Biochemist: The target is the phosphocarrier protein HPr from Chloroflexia.

Target sequence: MTEATLTITNAVGLHARPAAMFYKKTREFKSKITIQNLSREGGKELPVSPFNLLQMGVLQGHQVRLRADGDDEQAAIEALTQMVADNFGEE

Starting nanobody, numbered sequentially along the chain: QVQLVESGGGLVQAGGSLRLSCAASGRSISDLLVGWFRQAPGKEREIVGAISASGDNTYYADSVRGRVTISRDYAQNTVYLQMNSLKPEDTAVYYCAADDFDEILGEGLEEFLDYWGQGTQVTVSS

Predicted structure:
Amino acid sequence: MTEATLTITNAVGLHARPAAMFYKKTREFKSKITIQNLSREGGKELPVSPFNLLQMGVLQGHQVRLRADGDDEQAAIEALTQMVADNFGEE
Amino acid sequence: QVQLVESGGGLVQAGGSLRLSCAASGRSISDLLVGWFRQAPGKEREIVGAISASGDNTYYADSVRGRVTISRDYAQNTVYLQMNSLKPEDTAVYYCAADDFDEILGEGLEEFLDYWGQGTQVTVSS
């Protein structure tokens, strides 16, 4: 199991197109991937899905914990970390 | 990848019916969630309805519920939108869109769909 804590810095957070990009990136991997919004009290660790991402309320400046468990877990976390670092191709 | 072509649009009198077709190529509709959307002049694009890849789940927006039905023809790899009891407010460009995931969302579904047709005009006269 590999995990990372990331700060979401893009303006819209994990909504709209960034949420869709994030979800689709996770599908490139076989690992089970979960996300938790650490910036909300009572935030739950949830599987990455379109519904969970849109309901999670991840805004600019929020911190999230990603966990991946599987043969490609490290590659999955590295890819998602890079996508966040690239601000989903936004300014 | 996936190409989508809408057809079946046209001019129809209020109270009439139309069936729109969304012909897919490149991938089987059995692997695709397909949504129907529309955009009237001066308005934002809105969901009309969607059908899951399995066909077991459908969604219809409140504005059209009871008047539309989404169905599929696997042999022709085509998804249909049957519209009945058409009203002038149904006048819009209608789009089909698709992608290979299973969750039917309300608001926001369009952001998750990468494959779109060019649209077909439906005009409902009073």

Structural biologist: Every structure and every effect on binding here comes from computation, not from measurement.

Biochemist: Do Leu105 to Val and Leu113 to Lys, in the nanobody's CDR3, make it bind better?

Structural biologist: No, predicted binding is far worse. Leu105 rests against the target's Pro50 and Phe51, and Leu113 grazes its Lys24. Valine has less reach, and lysine might repel Lys24, but the mutant has no reliable pose to show which matters.

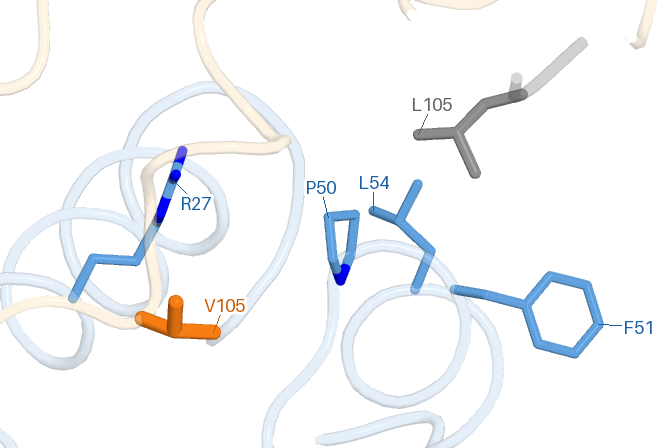
Leu105 to Val, overlaid on the earlier pose near target Pro50, Phe51 and Leu54, with the old side chain gray, the new one orange and target residues blue. Dashes in these pictures mark polar contacts in a single prediction; the discussion ignores those that don't recur across predictions.

Biochemist: Does Leu113 to Phe render the binder less effective?

Structural biologist: Yes, less effective in the prediction, and its placement becomes uncertain. The leucine's marginal contact with target Lys24 does little to explain that.

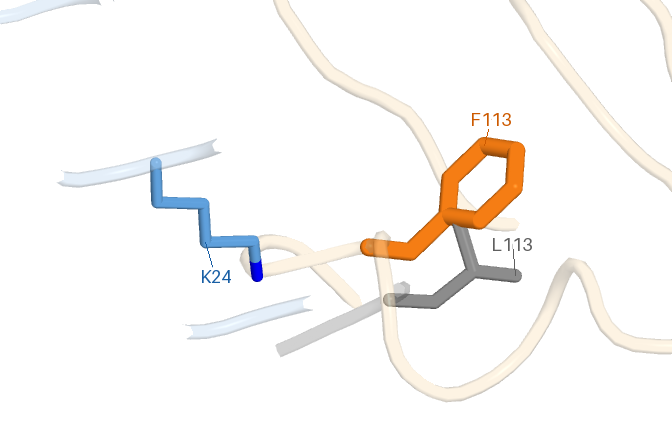
Leu113 to Phe beside target Lys24.

Biochemist: What does Glu103 to Phe, also in CDR3, do to binding?

Structural biologist: It weakens predicted binding and leaves no dependable pose. Glu103 lies against target Pro50 and hydrogen-bonds to the backbone of Phe51. A phenyl ring cannot make that bond, which may be the cost.

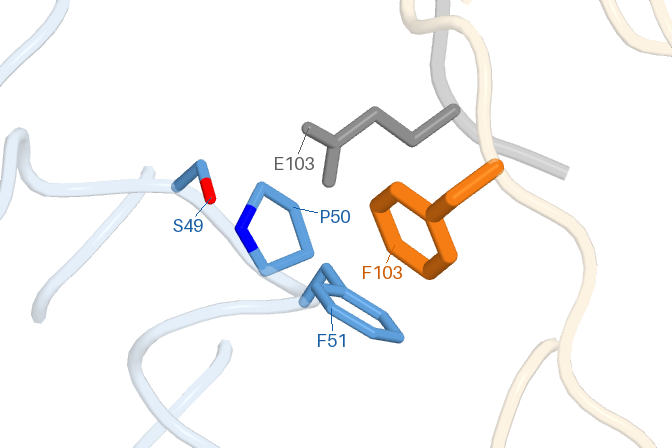
Glu103 to Phe near target Ser49, Pro50 and Phe51.

Biochemist: Does Asp99 to Trp, earlier in that loop, improve binding?

Structural biologist: No, it is predicted to bind worse. Asp99 forms a salt bridge with target Lys24, which a bulky, neutral tryptophan cannot replace. Either charge or size could matter, as the new pose is unresolved.

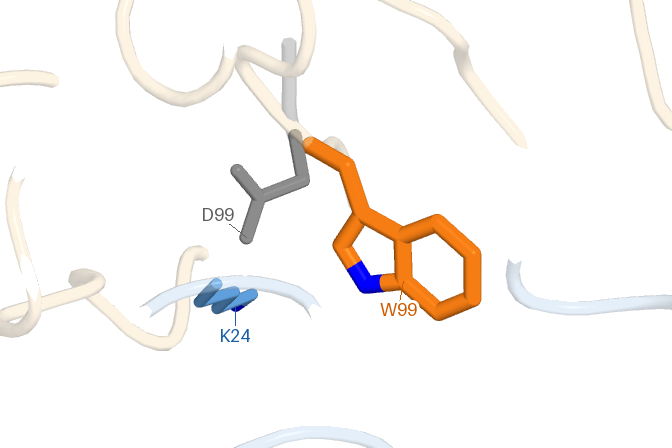
Asp99 to Trp, overlaid on the earlier pose by target Lys24.

Biochemist: Do Glu107 to Phe, Glu111 to Met and Phe112 to Trp, all in CDR3, make the binder less effective?

Structural biologist: Yes, far less, by prediction. Glu107 brushes target Leu54, Glu111 touches Ala16, and Phe112 nestles among Ala19, Ala20, Tyr23, Pro50 and Leu54. Tryptophan may overfill that hydrophobic site, but with no trustworthy pose I cannot single it out.

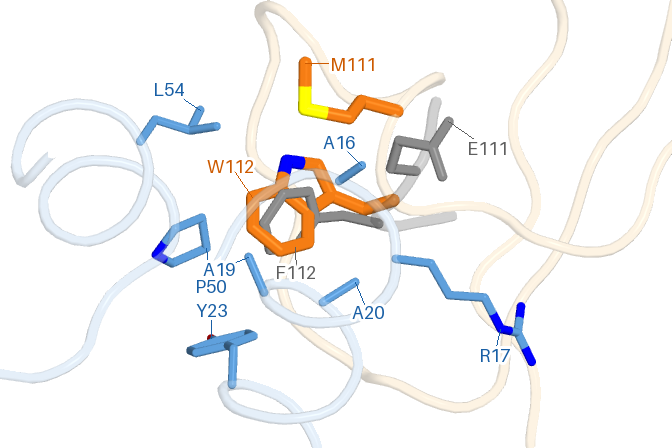
Phe112 to Trp and Glu111 to Met near target Ala16, Ala20, Tyr23 and Leu54.

Biochemist: What happens with Gly108 to Tyr and Glu111 to Leu in the same loop?

Structural biologist: Predicted binding strengthens, and this becomes the current lead. Gly108 has no lasting contact, whereas tyrosine hydrogen-bonds to target His15 and covers Ala16 and Leu54. Leu111 keeps the Ala16 contact, a natural fit for a nonpolar side chain, and its backbone bonds to Lys24. Together they apparently outweigh the loss of Lys24's links to binder Asp99 and the Phe112 backbone, and of Leu105's contact with Phe51.

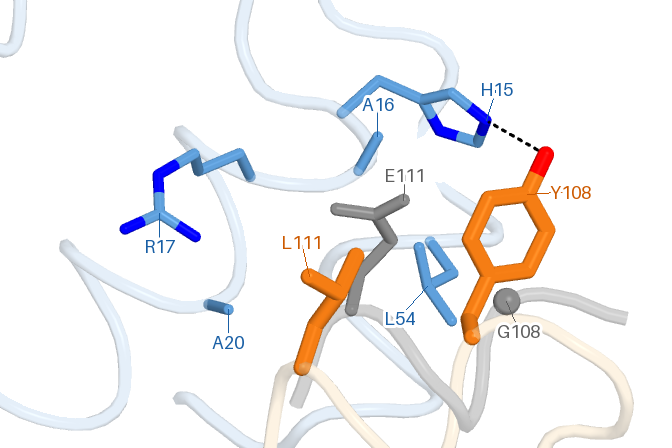
Glu111 to Leu and Gly108 to Tyr near target His15, Ala16 and Leu54.

Biochemist: Does Phe112 to Leu give tighter binding than the current lead?

Structural biologist: No, modelled binding falls sharply, with no credible pose. Leucine is hydrophobic too, but probably lacks the broad, flat face needed to span the target's Ala19, Ala20, Tyr23, Pro50 and Leu54.

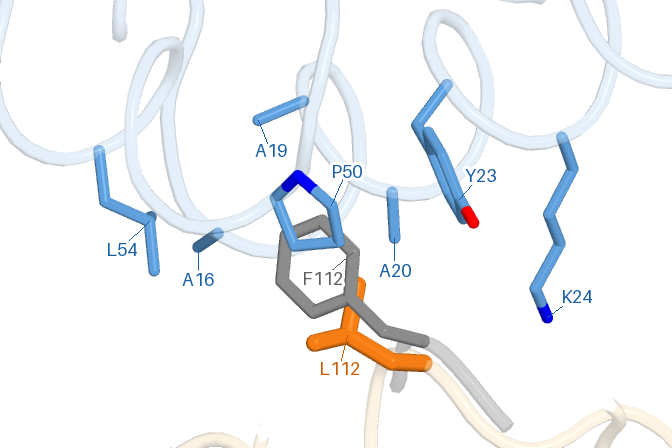
Phe112 to Leu amid target Ala19, Ala20, Tyr23, Pro50 and Leu54.

Biochemist: Does Glu103 to Asp render the binder less effective?

Structural biologist: No, it is predicted to be more effective, so we carry it forward. Both acids lie against target Phe51, and binder Leu105 now regains its own contact with that ring. The shorter side chain may let the loop settle closer while keeping its charge.

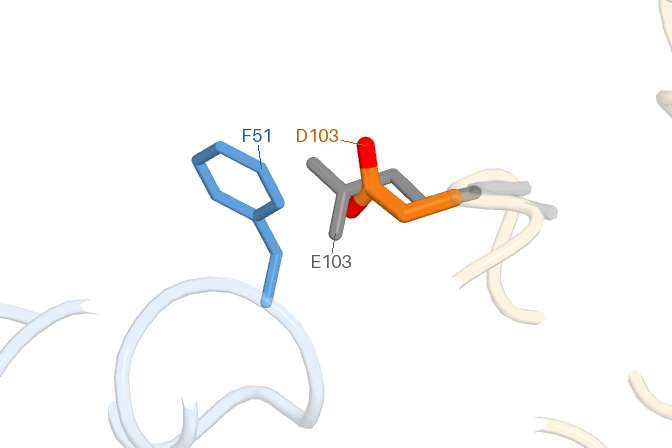
Glu103 to Asp beside target Phe51.

Biochemist: What do Ser28 to Thr in CDR1, Asp99 to Gly and Asp100 to Glu in CDR3 do to binding?

Structural biologist: They strengthen it in the prediction, and all three join the current lead. By now both aspartates pair with target Arg27. Gly99 gives that up, while the longer Glu100 keeps its salt bridge and also lies along the arginine. Target Lys24 loses its bridge to binder Asp114 but gains a bond to the Leu113 backbone. Residue 28 makes no persistent contact either way. Glu100 is a plausible contributor, though its effect isn't isolated.

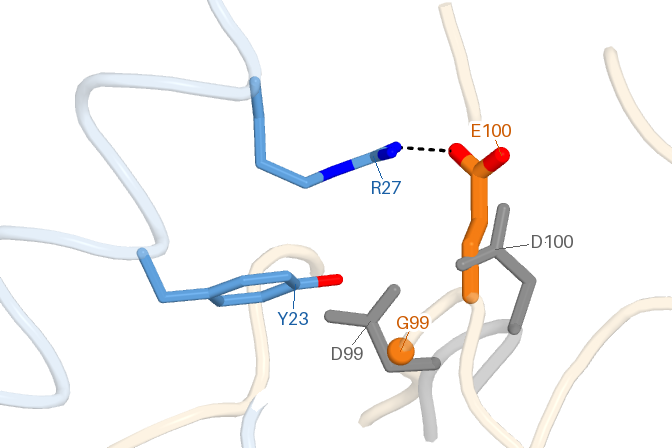
Asp100 to Glu and Asp99 to Gly near target Tyr23 and Arg27.

Biochemist: Do Leu105 to Gly, Tyr108 to Ser and Phe112 to Leu improve binding?

Structural biologist: No, it is expected to be much worse, and the pose is undetermined. All three shrink side chains that share target Leu54 and between them cover His15, Ala16, Tyr23, Pro50 and Phe51. Leu112 already fares badly alone, so this says little about the other two.

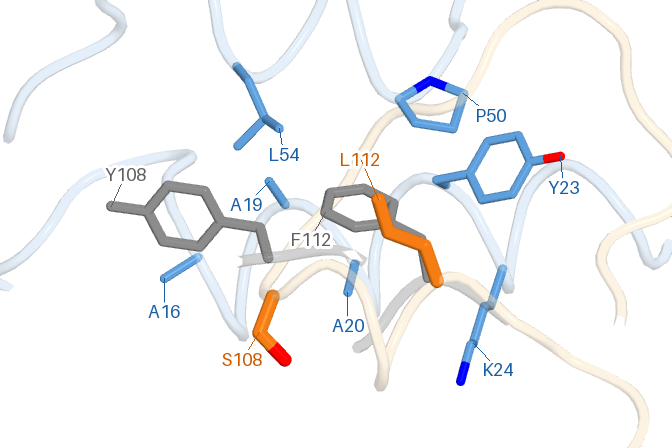
Phe112 to Leu and Tyr108 to Ser, overlaid on the earlier pose near target Ala16, Tyr23 and Leu54.

Biochemist: Is the binder less effective with Leu111 to Val and Leu113 to Gly?

Structural biologist: Yes, the computed loss is large, and no convincing pose emerges. Both leucines bond to target Lys24 through their backbones, and Leu111 also touches Ala16. Branched valine or flexible glycine might unsettle the loop shape that presents those backbone atoms.

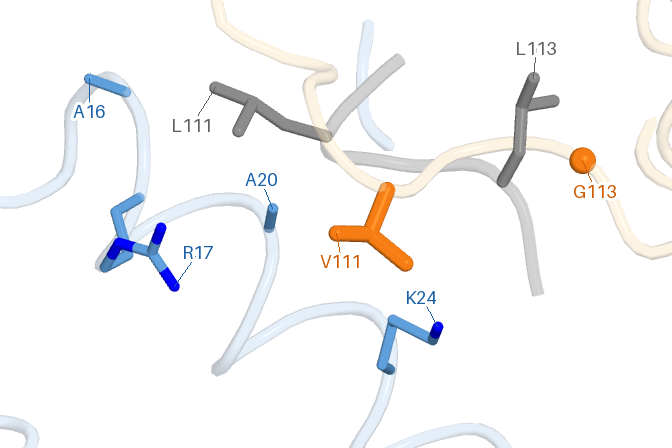
Leu111 to Val and Leu113 to Gly near target Ala16 and Lys24.

Biochemist: What do Phe101 to Val and Leu105 to Val, both in CDR3, do?

Structural biologist: They weaken predicted binding. Val101 still meets target Tyr23 and Pro50, and Val105 still meets Pro50, Phe51 and Leu54, though presumably over less area. Binder Asp103 gains contacts with Ser49 and Pro50, and the Glu100 backbone bonds to Tyr23. However, Leu113 loses its bond to Lys24, and Asp114 its salt bridge with Arg27.

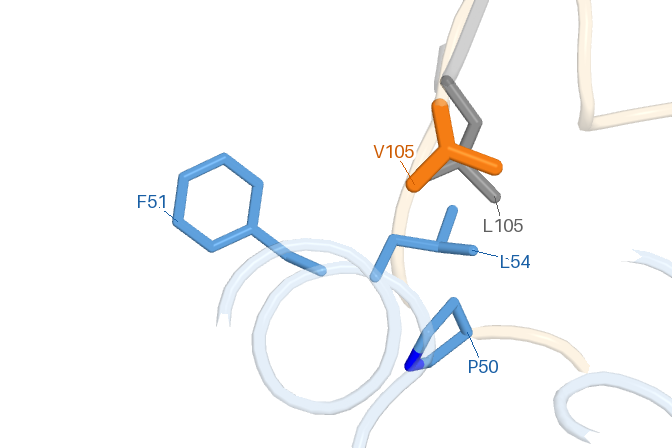
Leu105 to Val by target Pro50, Phe51 and Leu54.

Biochemist: Do Phe101 to Leu and Leu111 to Phe make it bind better?

Structural biologist: No, far worse in the model. Leu101 only skims target Tyr23 and Pro50, where the ring sits firmly. Phe111 keeps leucine's contacts and adds Arg17, and binder Asp114 regains Lys24. But Glu100's packing on Arg27, Asp103's on Phe51 and Leu113's bond to Lys24 all disappear. That suggests a shifted loop, and either mutation could be responsible.

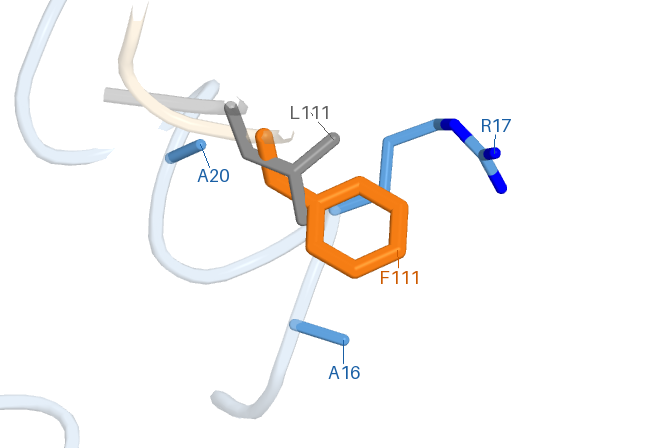
Leu111 to Phe near target Ala16, Arg17 and Ala20.

Biochemist: Does Leu105 to Ala render the binder less effective?

Structural biologist: Yes, much less effective, as predicted binding goes. Leucine covers target Pro50, Phe51 and Leu54, while alanine hardly reaches Leu54, and binder Glu100 also stops packing against Arg27. A methyl group seems too small for this hydrophobic patch.

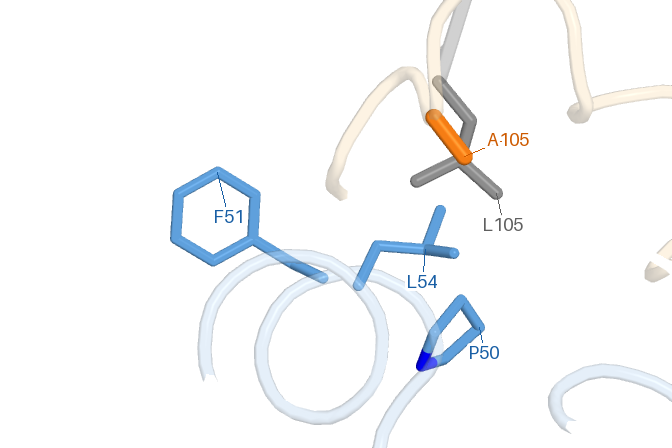
Leu105 to Ala by target Pro50, Phe51 and Leu54.

Biochemist: What do Phe101 to His, Phe112 to Lys and Asp114 to Arg, all in CDR3, do to binding?

Structural biologist: They greatly weaken predicted binding, with no reliable placement. Both rings that lie on target Tyr23 and Pro50 become polar residues, and the acid paired with Arg27 turns positive. Burying a lysine or repelling Arg27 could each be costly.

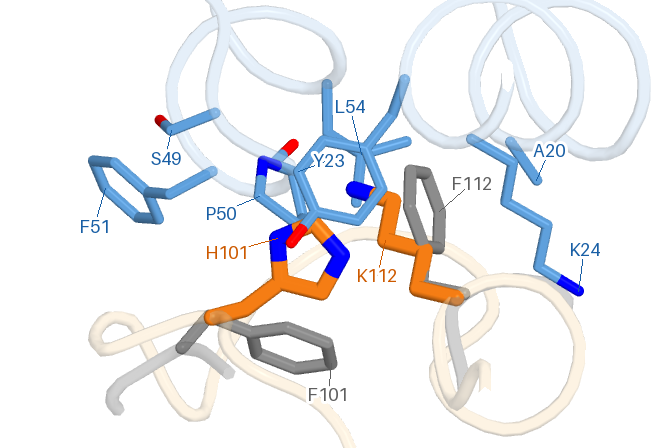
Phe112 to Lys and Phe101 to His, overlaid on the earlier pose near target Tyr23, Pro50 and Leu54.

Biochemist: Do Leu105 to Trp and Phe112 to Ile tighten binding?

Structural biologist: No, computed binding is far poorer and the pose uncertain. The original residues share target Pro50 and Leu54. Enlarging one apparently doesn't compensate for shrinking the other, which suggests shape matters as well as hydrophobicity.

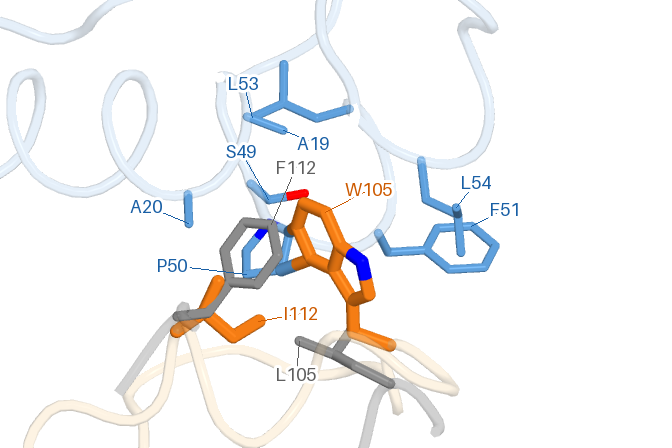
Phe112 to Ile and Leu105 to Trp near target Ala20, Pro50, Phe51 and Leu54.

Biochemist: Do Asp103 to Lys, Leu111 to Arg and Leu113 to His leave the binder less effective?

Structural biologist: Yes, markedly so in the prediction, without a dependable pose. The original residues contact target Phe51, Ala16 and Lys24. Added positive charge probably suits a face bearing Arg17, Lys24 and Arg27 poorly, though the mutations can't be separated.

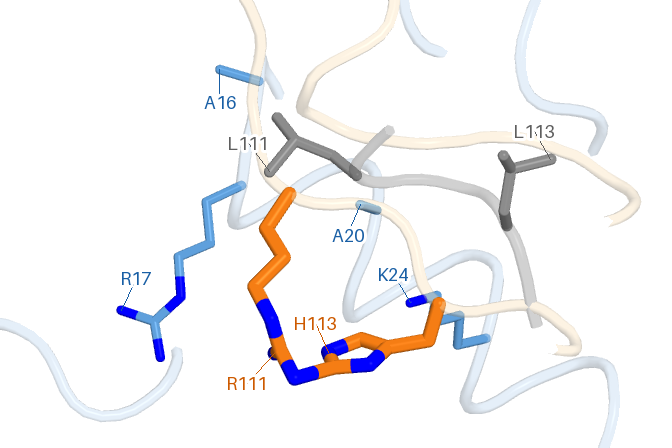
Leu111 to Arg and Leu113 to His, overlaid on the earlier pose near target Ala16, Arg17 and Lys24.

Biochemist: Which design comes out best overall?

Structural biologist: The one combining Ser28 to Thr, Asp99 to Gly, Asp100 to Glu, Glu103 to Asp, Gly108 to Tyr and Glu111 to Leu. It is predicted to bind far better than the start, with moderate confidence in its interface.

Final sequence: QVQLVESGGGLVQAGGSLRLSCAASGRTISDLLVGWFRQAPGKEREIVGAISASGDNTYYADSVRGRVTISRDYAQNTVYLQMNSLKPEDTAVYYCAAGEFDDILGEYLELFLDYWGQGTQVTVSS

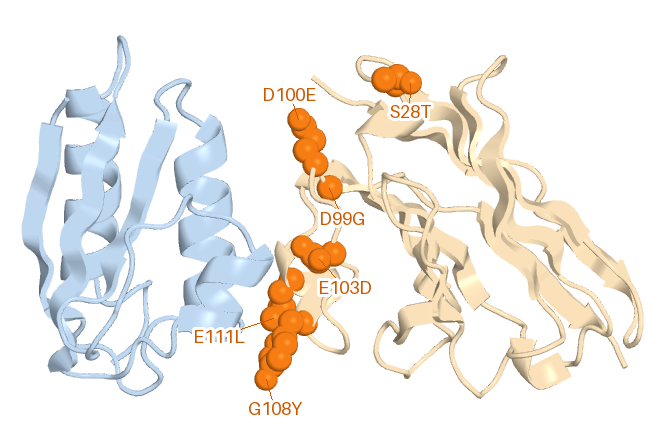
The final complex, with the target pale blue, the binder pale orange and side chains that differ from the start as orange spheres.

Biochemist: So what does this target want from a binder?

Structural biologist: The predictions favor a CDR3 with a well-fitted hydrophobic center and acidic edges. Phe112 spans the target's Ala19, Ala20, Tyr23, Pro50 and Leu54, and Leu105 covers Pro50, Phe51 and Leu54. These two have the clearest support, since shrinking either alone causes a large predicted loss. The favored design also has a ring at 101 against Tyr23 and Pro50, a tyrosine at 108 bonding to His15, and a leucine at 111 on Ala16, though none is tested alone.

Around them, the models prefer a short acid at 103 beside Phe51, with Glu100 and Asp114 pairing with Arg27, and the backbones of Leu111 and Leu113 facing Lys24. They argue against trimming the hydrophobic center or putting bulky aromatics at 99, 103 or 113. Added positive charge also looks best avoided, although it only appears alongside other mutations.